# Editing a helical minibinder against a phage antirepressor KilAC domain

The binder covers a small surface near the start of the target chain, where a helix leads through a glycine-containing turn into a second helix. Small and nonpolar residues fill the middle of this patch, with polar side chains on one side and positive charges on the other. The target is a phage antirepressor protein KilAC domain-containing protein from Gammaproteobacteria, and the sequence used may be one domain of it.

Target sequence: MNRDLNQAAAVLGIGPRKLRDQLRERGIINHQGELACRYRDKGHLYTETRSRWNKAIKGWSHYGVVIVTEAGIGWLAQQLAKPIVQKDAA

Starting binder, 63 residues: SSELSKEIDELWEKIPKSKSKEASKLFKKFMKKNKGKEFSEDQRDDLNALRLLIELKAEAEAQ

The two are predicted to dock like this:
């Protein structure tokens, strides 16, 4: 079963806001919430492209949604259990 | 909204550690206390995910 980040957060037992904050801190998503290139096409996470009609420009706008696969749930649980490597003080 | 976010954060500290019946009580108490208030999109996401987590807990406990 493939899940958006809100659904994945529930399964992982953490708030979606905290999950996104963790993913940004670990470099899995960028500041805009887009999946980082090195994590694409690994079978854990992927981007689903969606479209929305934009009346202001009279055309389709495209945006990405991060999707978590079944394997991605376990992989995320492992990533979130790891400390973030920081070299500035210790 | 800041106070609401703090209350939601407290639910996220307690509910994952609770069995489904206690978790449901905590969630219902929060929703009753805050009935009629407007939630931001982030707050709605957090609350909807809590609702789903409580359902998952109940399903796991029934097995």

From helix 1 of the binder, Trp12 lies across target residues Gly13 to Pro16, and Asp9 pairs with target Arg17. Binder helix 3 meets target Asn6, Ala10, Val11, Pro16 and Arg17.

All structures and effects described here are computed predictions, not measurements. Each variant is built from and compared with the best design so far, called the reference.

## D45H

Binder Asp45, in helix 3, hydrogen-bonds to target Asn6 and rests against target Pro16. With histidine in its place, predicted binding is far weaker, and the variant has no reliable placement on the target. The bulkier ring may fit poorly between those two residues. Aspartate stays.

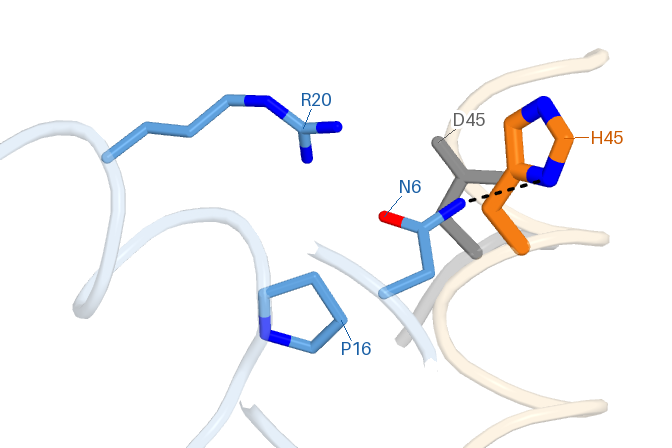
D45H beside target Asn6, Pro16 and Arg20, with the old side chain in gray, the new one in orange and target residues in blue. Here and below, any dashes link polar atoms that lie close in one sampled model; the discussion ignores those that don't recur across predictions.

## D9W

This edit puts tryptophan in place of binder Asp9, the helix 1 residue that forms a salt bridge with target Arg17. Predicted affinity falls sharply, and the binding arrangement becomes uncertain. A large neutral ring cannot balance the arginine's charge, which probably contributes to the loss. The edit is dropped.

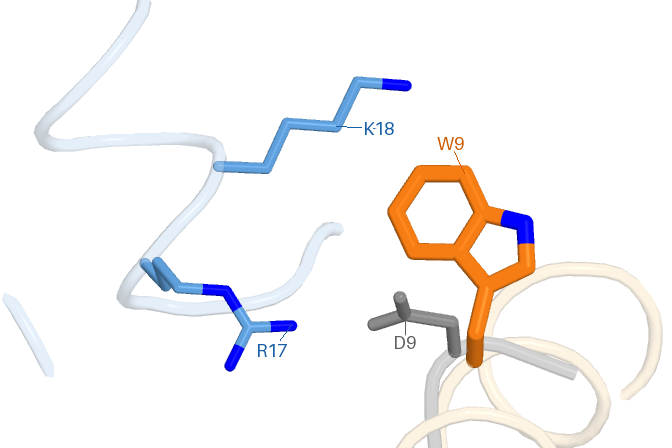
D9W with target Arg17 and Lys18.

## D45P

Proline now replaces binder Asp45, which contacts target Asn6 and Pro16. The edit is predicted to be harmless, but brings no gain and is not kept. The new proline touches only target Pro16, so the hydrogen bond to Asn6 appears dispensable. This suggests that histidine's difficulty lies in its size or shape, since compact proline is tolerated without that bond.

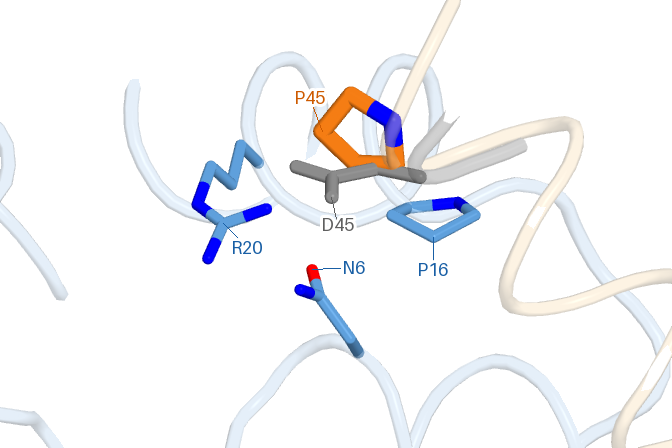
D45P with target Asn6, Pro16 and Arg20.

## L52S

Binder Leu52, in helix 3, lies against target Ala10 and is here shortened to serine. The variant ranks far worse, and no trustworthy complex emerges. A small hydroxyl-bearing side chain is probably a poor cover for the alanine's methyl group. The reference keeps leucine.

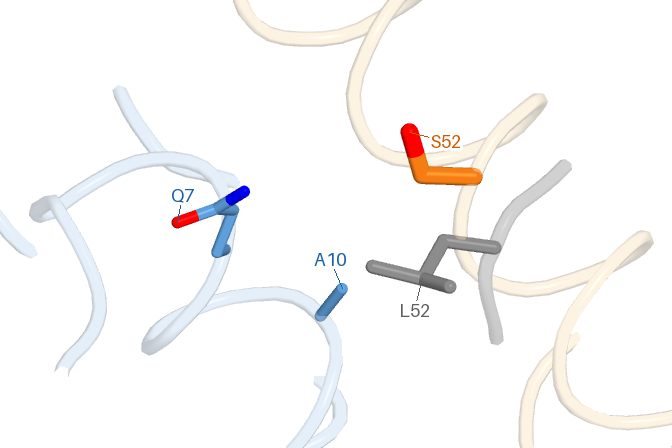
L52S with target Gln7 and Ala10.

## A49D

Binder Ala49, also in helix 3, sits against the ring of target Pro16. Changing it to aspartate is predicted to weaken binding greatly, and the binder's position is left unresolved. The likely cause is that a larger, charged group enters a snug nonpolar contact, where it would have to shed water without gaining a partner. Alanine is retained.

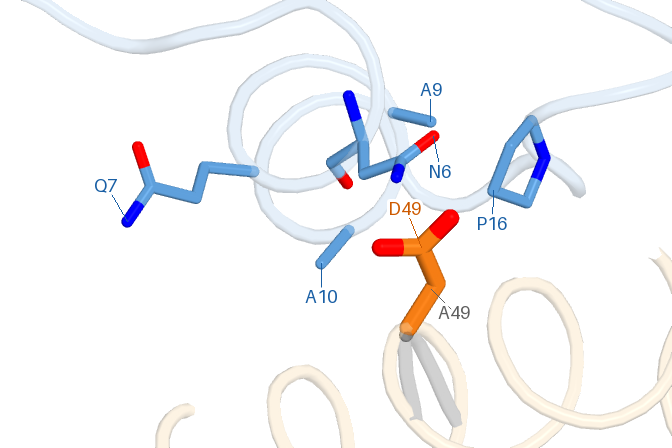
A49D laid onto the earlier design's pose, with target Asn6, Gln7, Ala9, Ala10 and Pro16.

## L56M

Farther along helix 3, binder Leu56 touches target Val11 and is exchanged for methionine. Predicted affinity rises, and this variant becomes the reference. Met56 reaches both Ala10 and Val11 of the target. Its longer, flexible side chain plausibly fills out the nonpolar contact in this version of the interface.

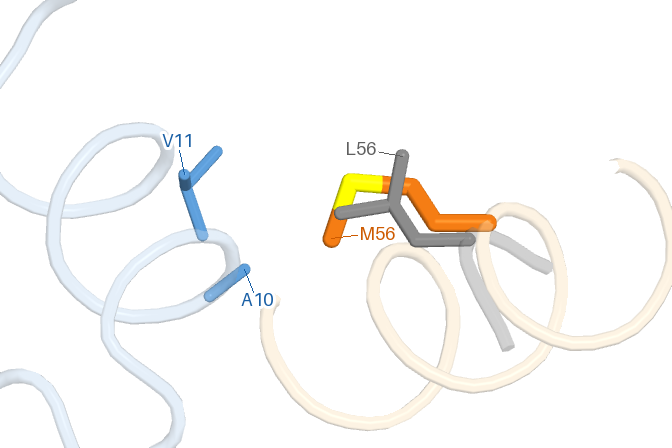
L56M with target Ala10 and Val11.

## L52K

In the new reference, binder Leu52 contacts target Gln7 as well as Ala10. Substituting lysine is predicted to be very harmful, so the edit is discarded. Lys52 still meets Ala10 but loses Gln7. Together with the serine result, this suggests that the site needs a broad nonpolar surface, which a slender chain with a charged tip supplies poorly.

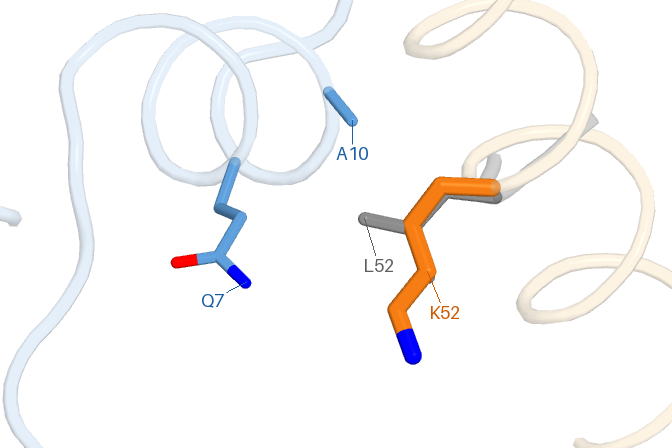
L52K with target Gln7 and Ala10.

## S5T, D42E and L52Y

Binder Ser5 in helix 1 becomes threonine, while Asp42 and Leu52 in helix 3 become glutamate and tyrosine. Of the old residues, only Leu52 has steady contacts, with target Gln7 and Ala10. Predicted binding is stronger, and all three edits join Met56 in the reference.

Tyr52 keeps both of leucine's partners, Glu42 lies against target Arg17, and Thr5 grazes the same arginine. Elsewhere, binder Trp12 gains target Ala10 and the binder's own Pro16 meets target Gly13, while binder Asp45 loses touch with target Pro16. The broad aromatic ring and the longer acid near a positive charge could each help, but neither can be credited separately.

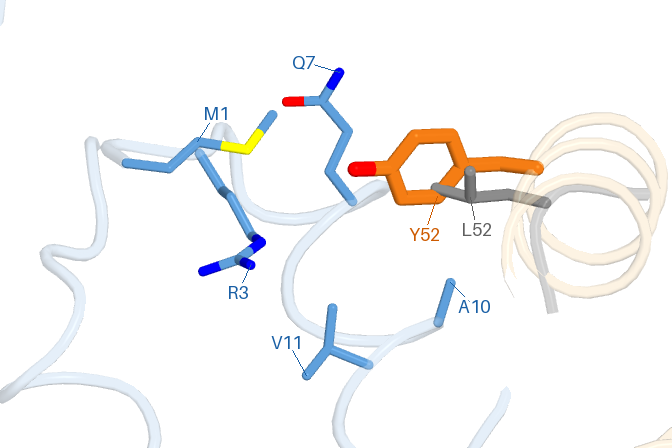
L52Y with target Met1, Arg3, Gln7, Ala10 and Val11.

## E7D, P16K and K35R

This variant changes binder Glu7 to aspartate and Pro16 to lysine in helix 1, and Lys35 to arginine in a loop. Only the proline has a steady partner, target Gly13. The combination ranks far worse and is set aside.

Lys16 still touches Gly13 and adds a hydrogen bond to its backbone, while Asp7 and Arg35 make no lasting target contact. Binder Glu42 loses target Arg17. That loss may matter, but the contacts do not clearly explain so large a fall.

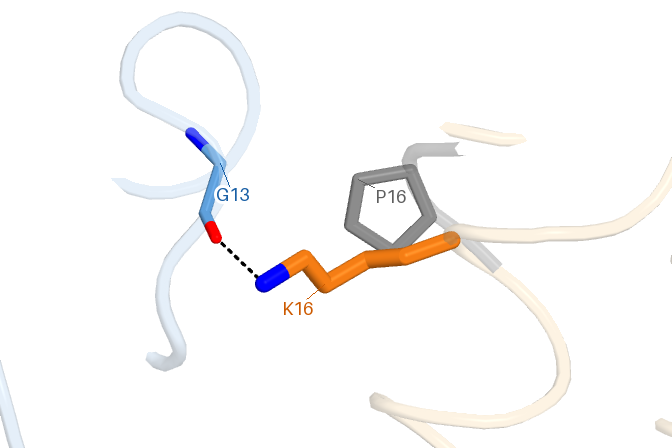
Binder edit P16K with target Gly13.

## D9E, D46S and Y52M

Binder Asp9, the salt-bridge partner of target Arg17, becomes glutamate. Binder Asp46 in helix 3, which touches target Pro16 and hydrogen-bonds to the Arg17 backbone, becomes serine. Binder Tyr52, over target Gln7 and Ala10, becomes methionine.

Predicted affinity falls steeply, with no dependable bound arrangement, and the reference stands. Altered salt-bridge geometry, a lost backbone hydrogen bond or the missing ring might be responsible, alone or together.

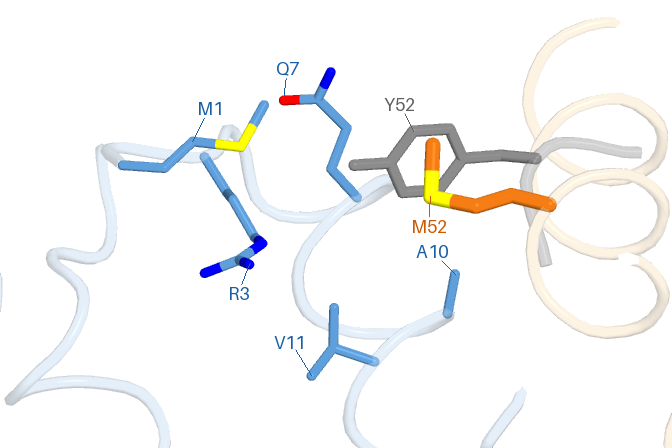
Y52M with target Met1, Arg3, Gln7, Ala10 and Val11.

## E55M

Binder Glu55 lies in helix 3 and has no consistent contact with the target. With methionine there, the variant ranks about the same and is not adopted. Met55 also finds no partner, which probably explains why exchanging a charge for a nonpolar group matters so little.

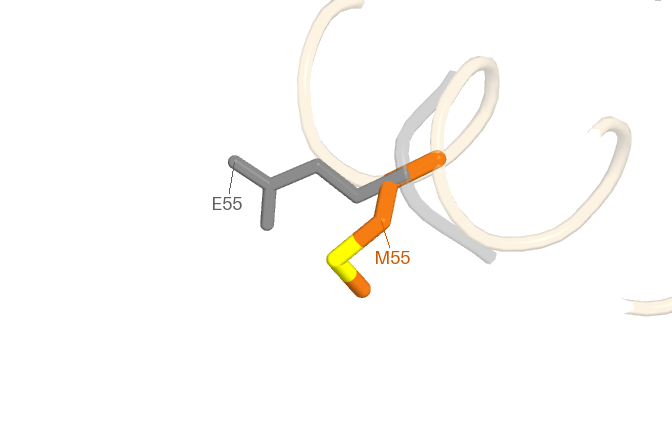
E55M, with no target residue near enough to be drawn.

## E13W, P16L and M56K

In binder helix 1, Glu13 brushes target Lys18 and Pro16 meets target Gly13; they become tryptophan and leucine. Binder Met56, which covers target Ala10 and Val11, becomes lysine. Together the edits are predicted to weaken binding severely, and none is kept.

The model cannot settle on a complex. A charge placed on the nonpolar patch is one possible cause, and added bulk along helix 1 is another.

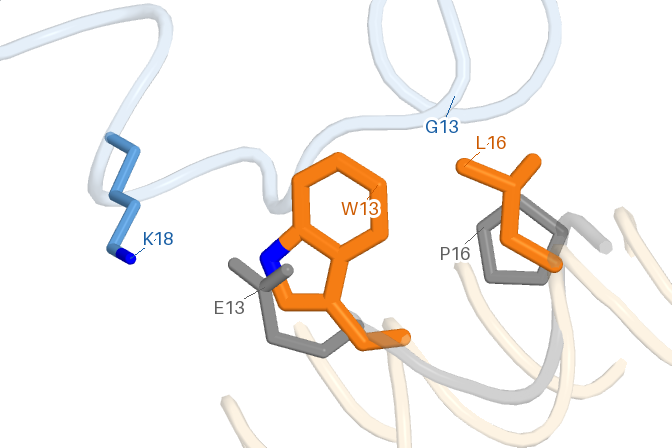
Binder edits P16L and E13W laid onto the earlier design's pose, with target Gly13 and Lys18.

## L53Y

Binder Leu53, in helix 3, makes only glancing contact with target Ala10. When it is enlarged to tyrosine, predicted binding is weaker, so leucine stays. Tyr53 rests against target Ala10 and Gly13, but binder Trp12 loses target Pro16, and binder Pro16 loses target Gly13. The ring seems to win its contacts by displacing helix 1 from part of the turn.

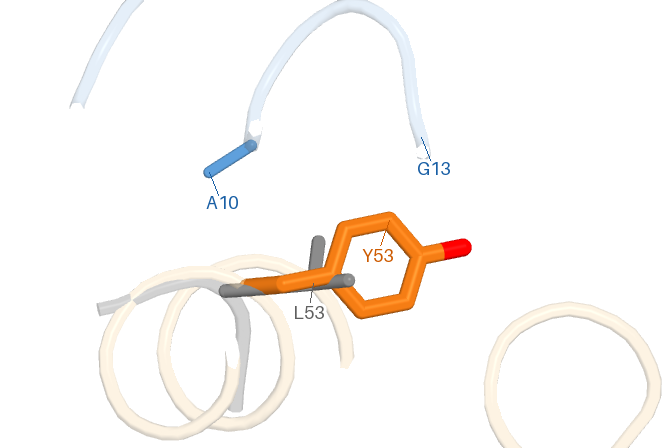
L53Y with target Ala10 and Gly13.

## M56L

This edit returns binder Met56, in contact with target Ala10 and Val11, to the original leucine. Predicted affinity is essentially unchanged, and the reference retains methionine. Leu56 only skims Val11. Methionine's earlier advantage may depend on its surroundings: with binder Tyr52 and Trp12 now both against Ala10, its extra reach could be redundant.

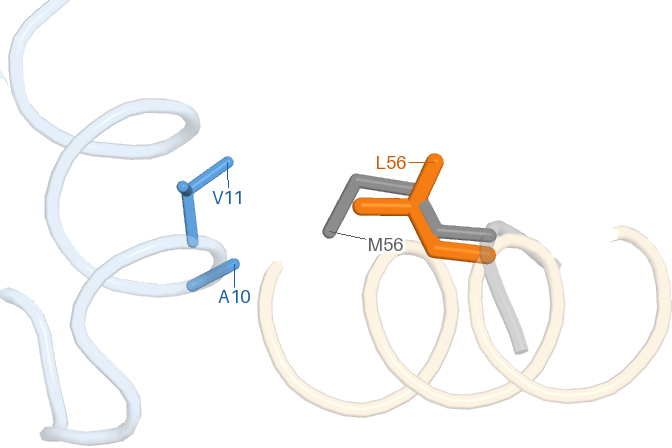
M56L with target Ala10 and Val11.

## P16K

Binder Pro16, which lies against target Gly13, changes to lysine with no accompanying edits. The substitution is predicted to be highly harmful and is rejected. No convincing placement of the binder remains. This edit could therefore account for the earlier loss alongside E7D and K35R. Proline may provide a compact fit against the glycine, or shape helix 1 in a way lysine cannot.

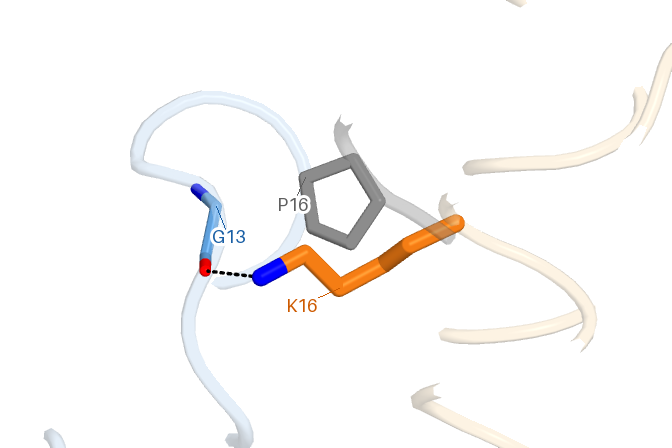
The single binder edit P16K with target Gly13.

## E13D, E42A and M56Q

Binder Glu13, in light contact with target Lys18, shortens to aspartate. Binder Glu42, against target Arg17, becomes alanine, and binder Met56, over target Ala10 and Val11, becomes glutamine. This variant ranks far worse and is not carried forward.

Its contacts cannot be assigned with confidence. Drawing acidic groups back from the target's basic edge may hurt, as may placing an amide on the nonpolar patch, but the variant does not separate these effects.

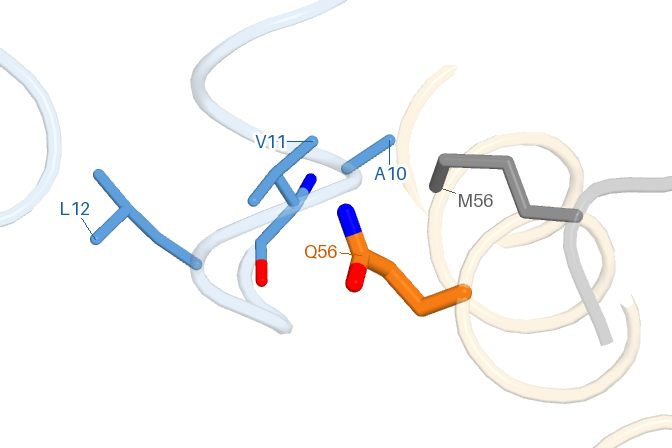
M56Q laid onto the earlier design's pose, with target Ala10, Val11 and Leu12.

## P16F

Phenylalanine takes the place of binder Pro16, opposite target Gly13. Predicted binding is much weaker, and the complex is poorly defined, so proline remains. Because both a charged chain and a nonpolar ring fare badly here, proline's small size or backbone constraint probably matters more than its nonpolar character alone.

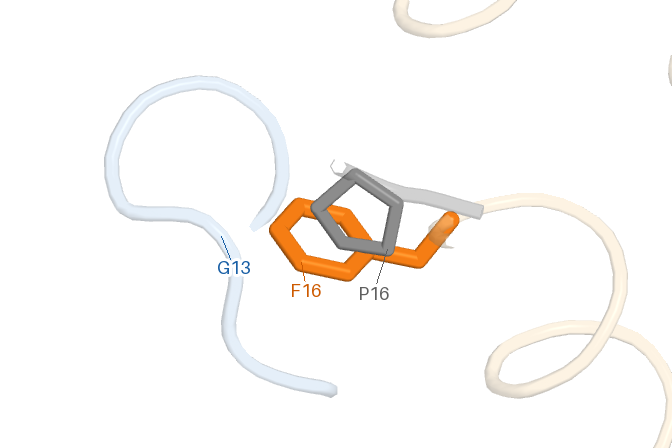
Binder edit P16F with target Gly13.

## The design with S5T, D42E, L52Y and L56M

The best design overall carries these four edits. It ranks far better than the starting binder, and its interface is predicted with confidence.

Final sequence: SSELTKEIDELWEKIPKSKSKEASKLFKKFMKKNKGKEFSEEQRDDLNALRYLIEMKAEAEAQ

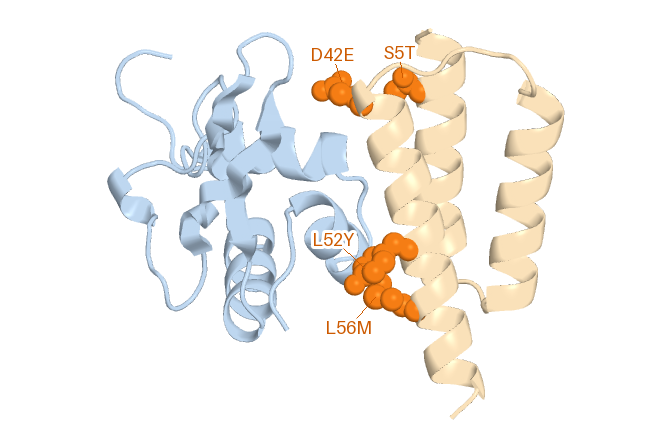
The whole final complex, with the target in pale blue, the binder in pale orange and the side chains that differ from the start as orange spheres.

## What this target wants from a binder

Around the target's turn, the predictions favor a close fit. Binder Trp12 spans target Ala10 and Gly13 to Pro16, although no variant tests a replacement. Proline is favored at binder position 16, against target Gly13, and alanine at 49, against target Pro16. Lysine or phenylalanine at 16, aspartate at 49 and tyrosine at 53 are best avoided.

At the basic edge, the predictions favor acidic binder residues. Asp9 pairs with target Arg17, Asp46 bonds to that residue's backbone and Glu42 lies alongside it, though only position 9 is tested alone. Binder position 45 accepts compact aspartate or proline, but not histidine.

Over target Gln7, Ala10 and Val11, the predictions favor sizeable, largely nonpolar side chains: tyrosine or leucine at binder position 52, and methionine at 56, where leucine does about as well in the final background. Serine and lysine at 52 sharply lower predicted affinity. Polar residues at 56 are also suspect, though they appear only in combination with other edits.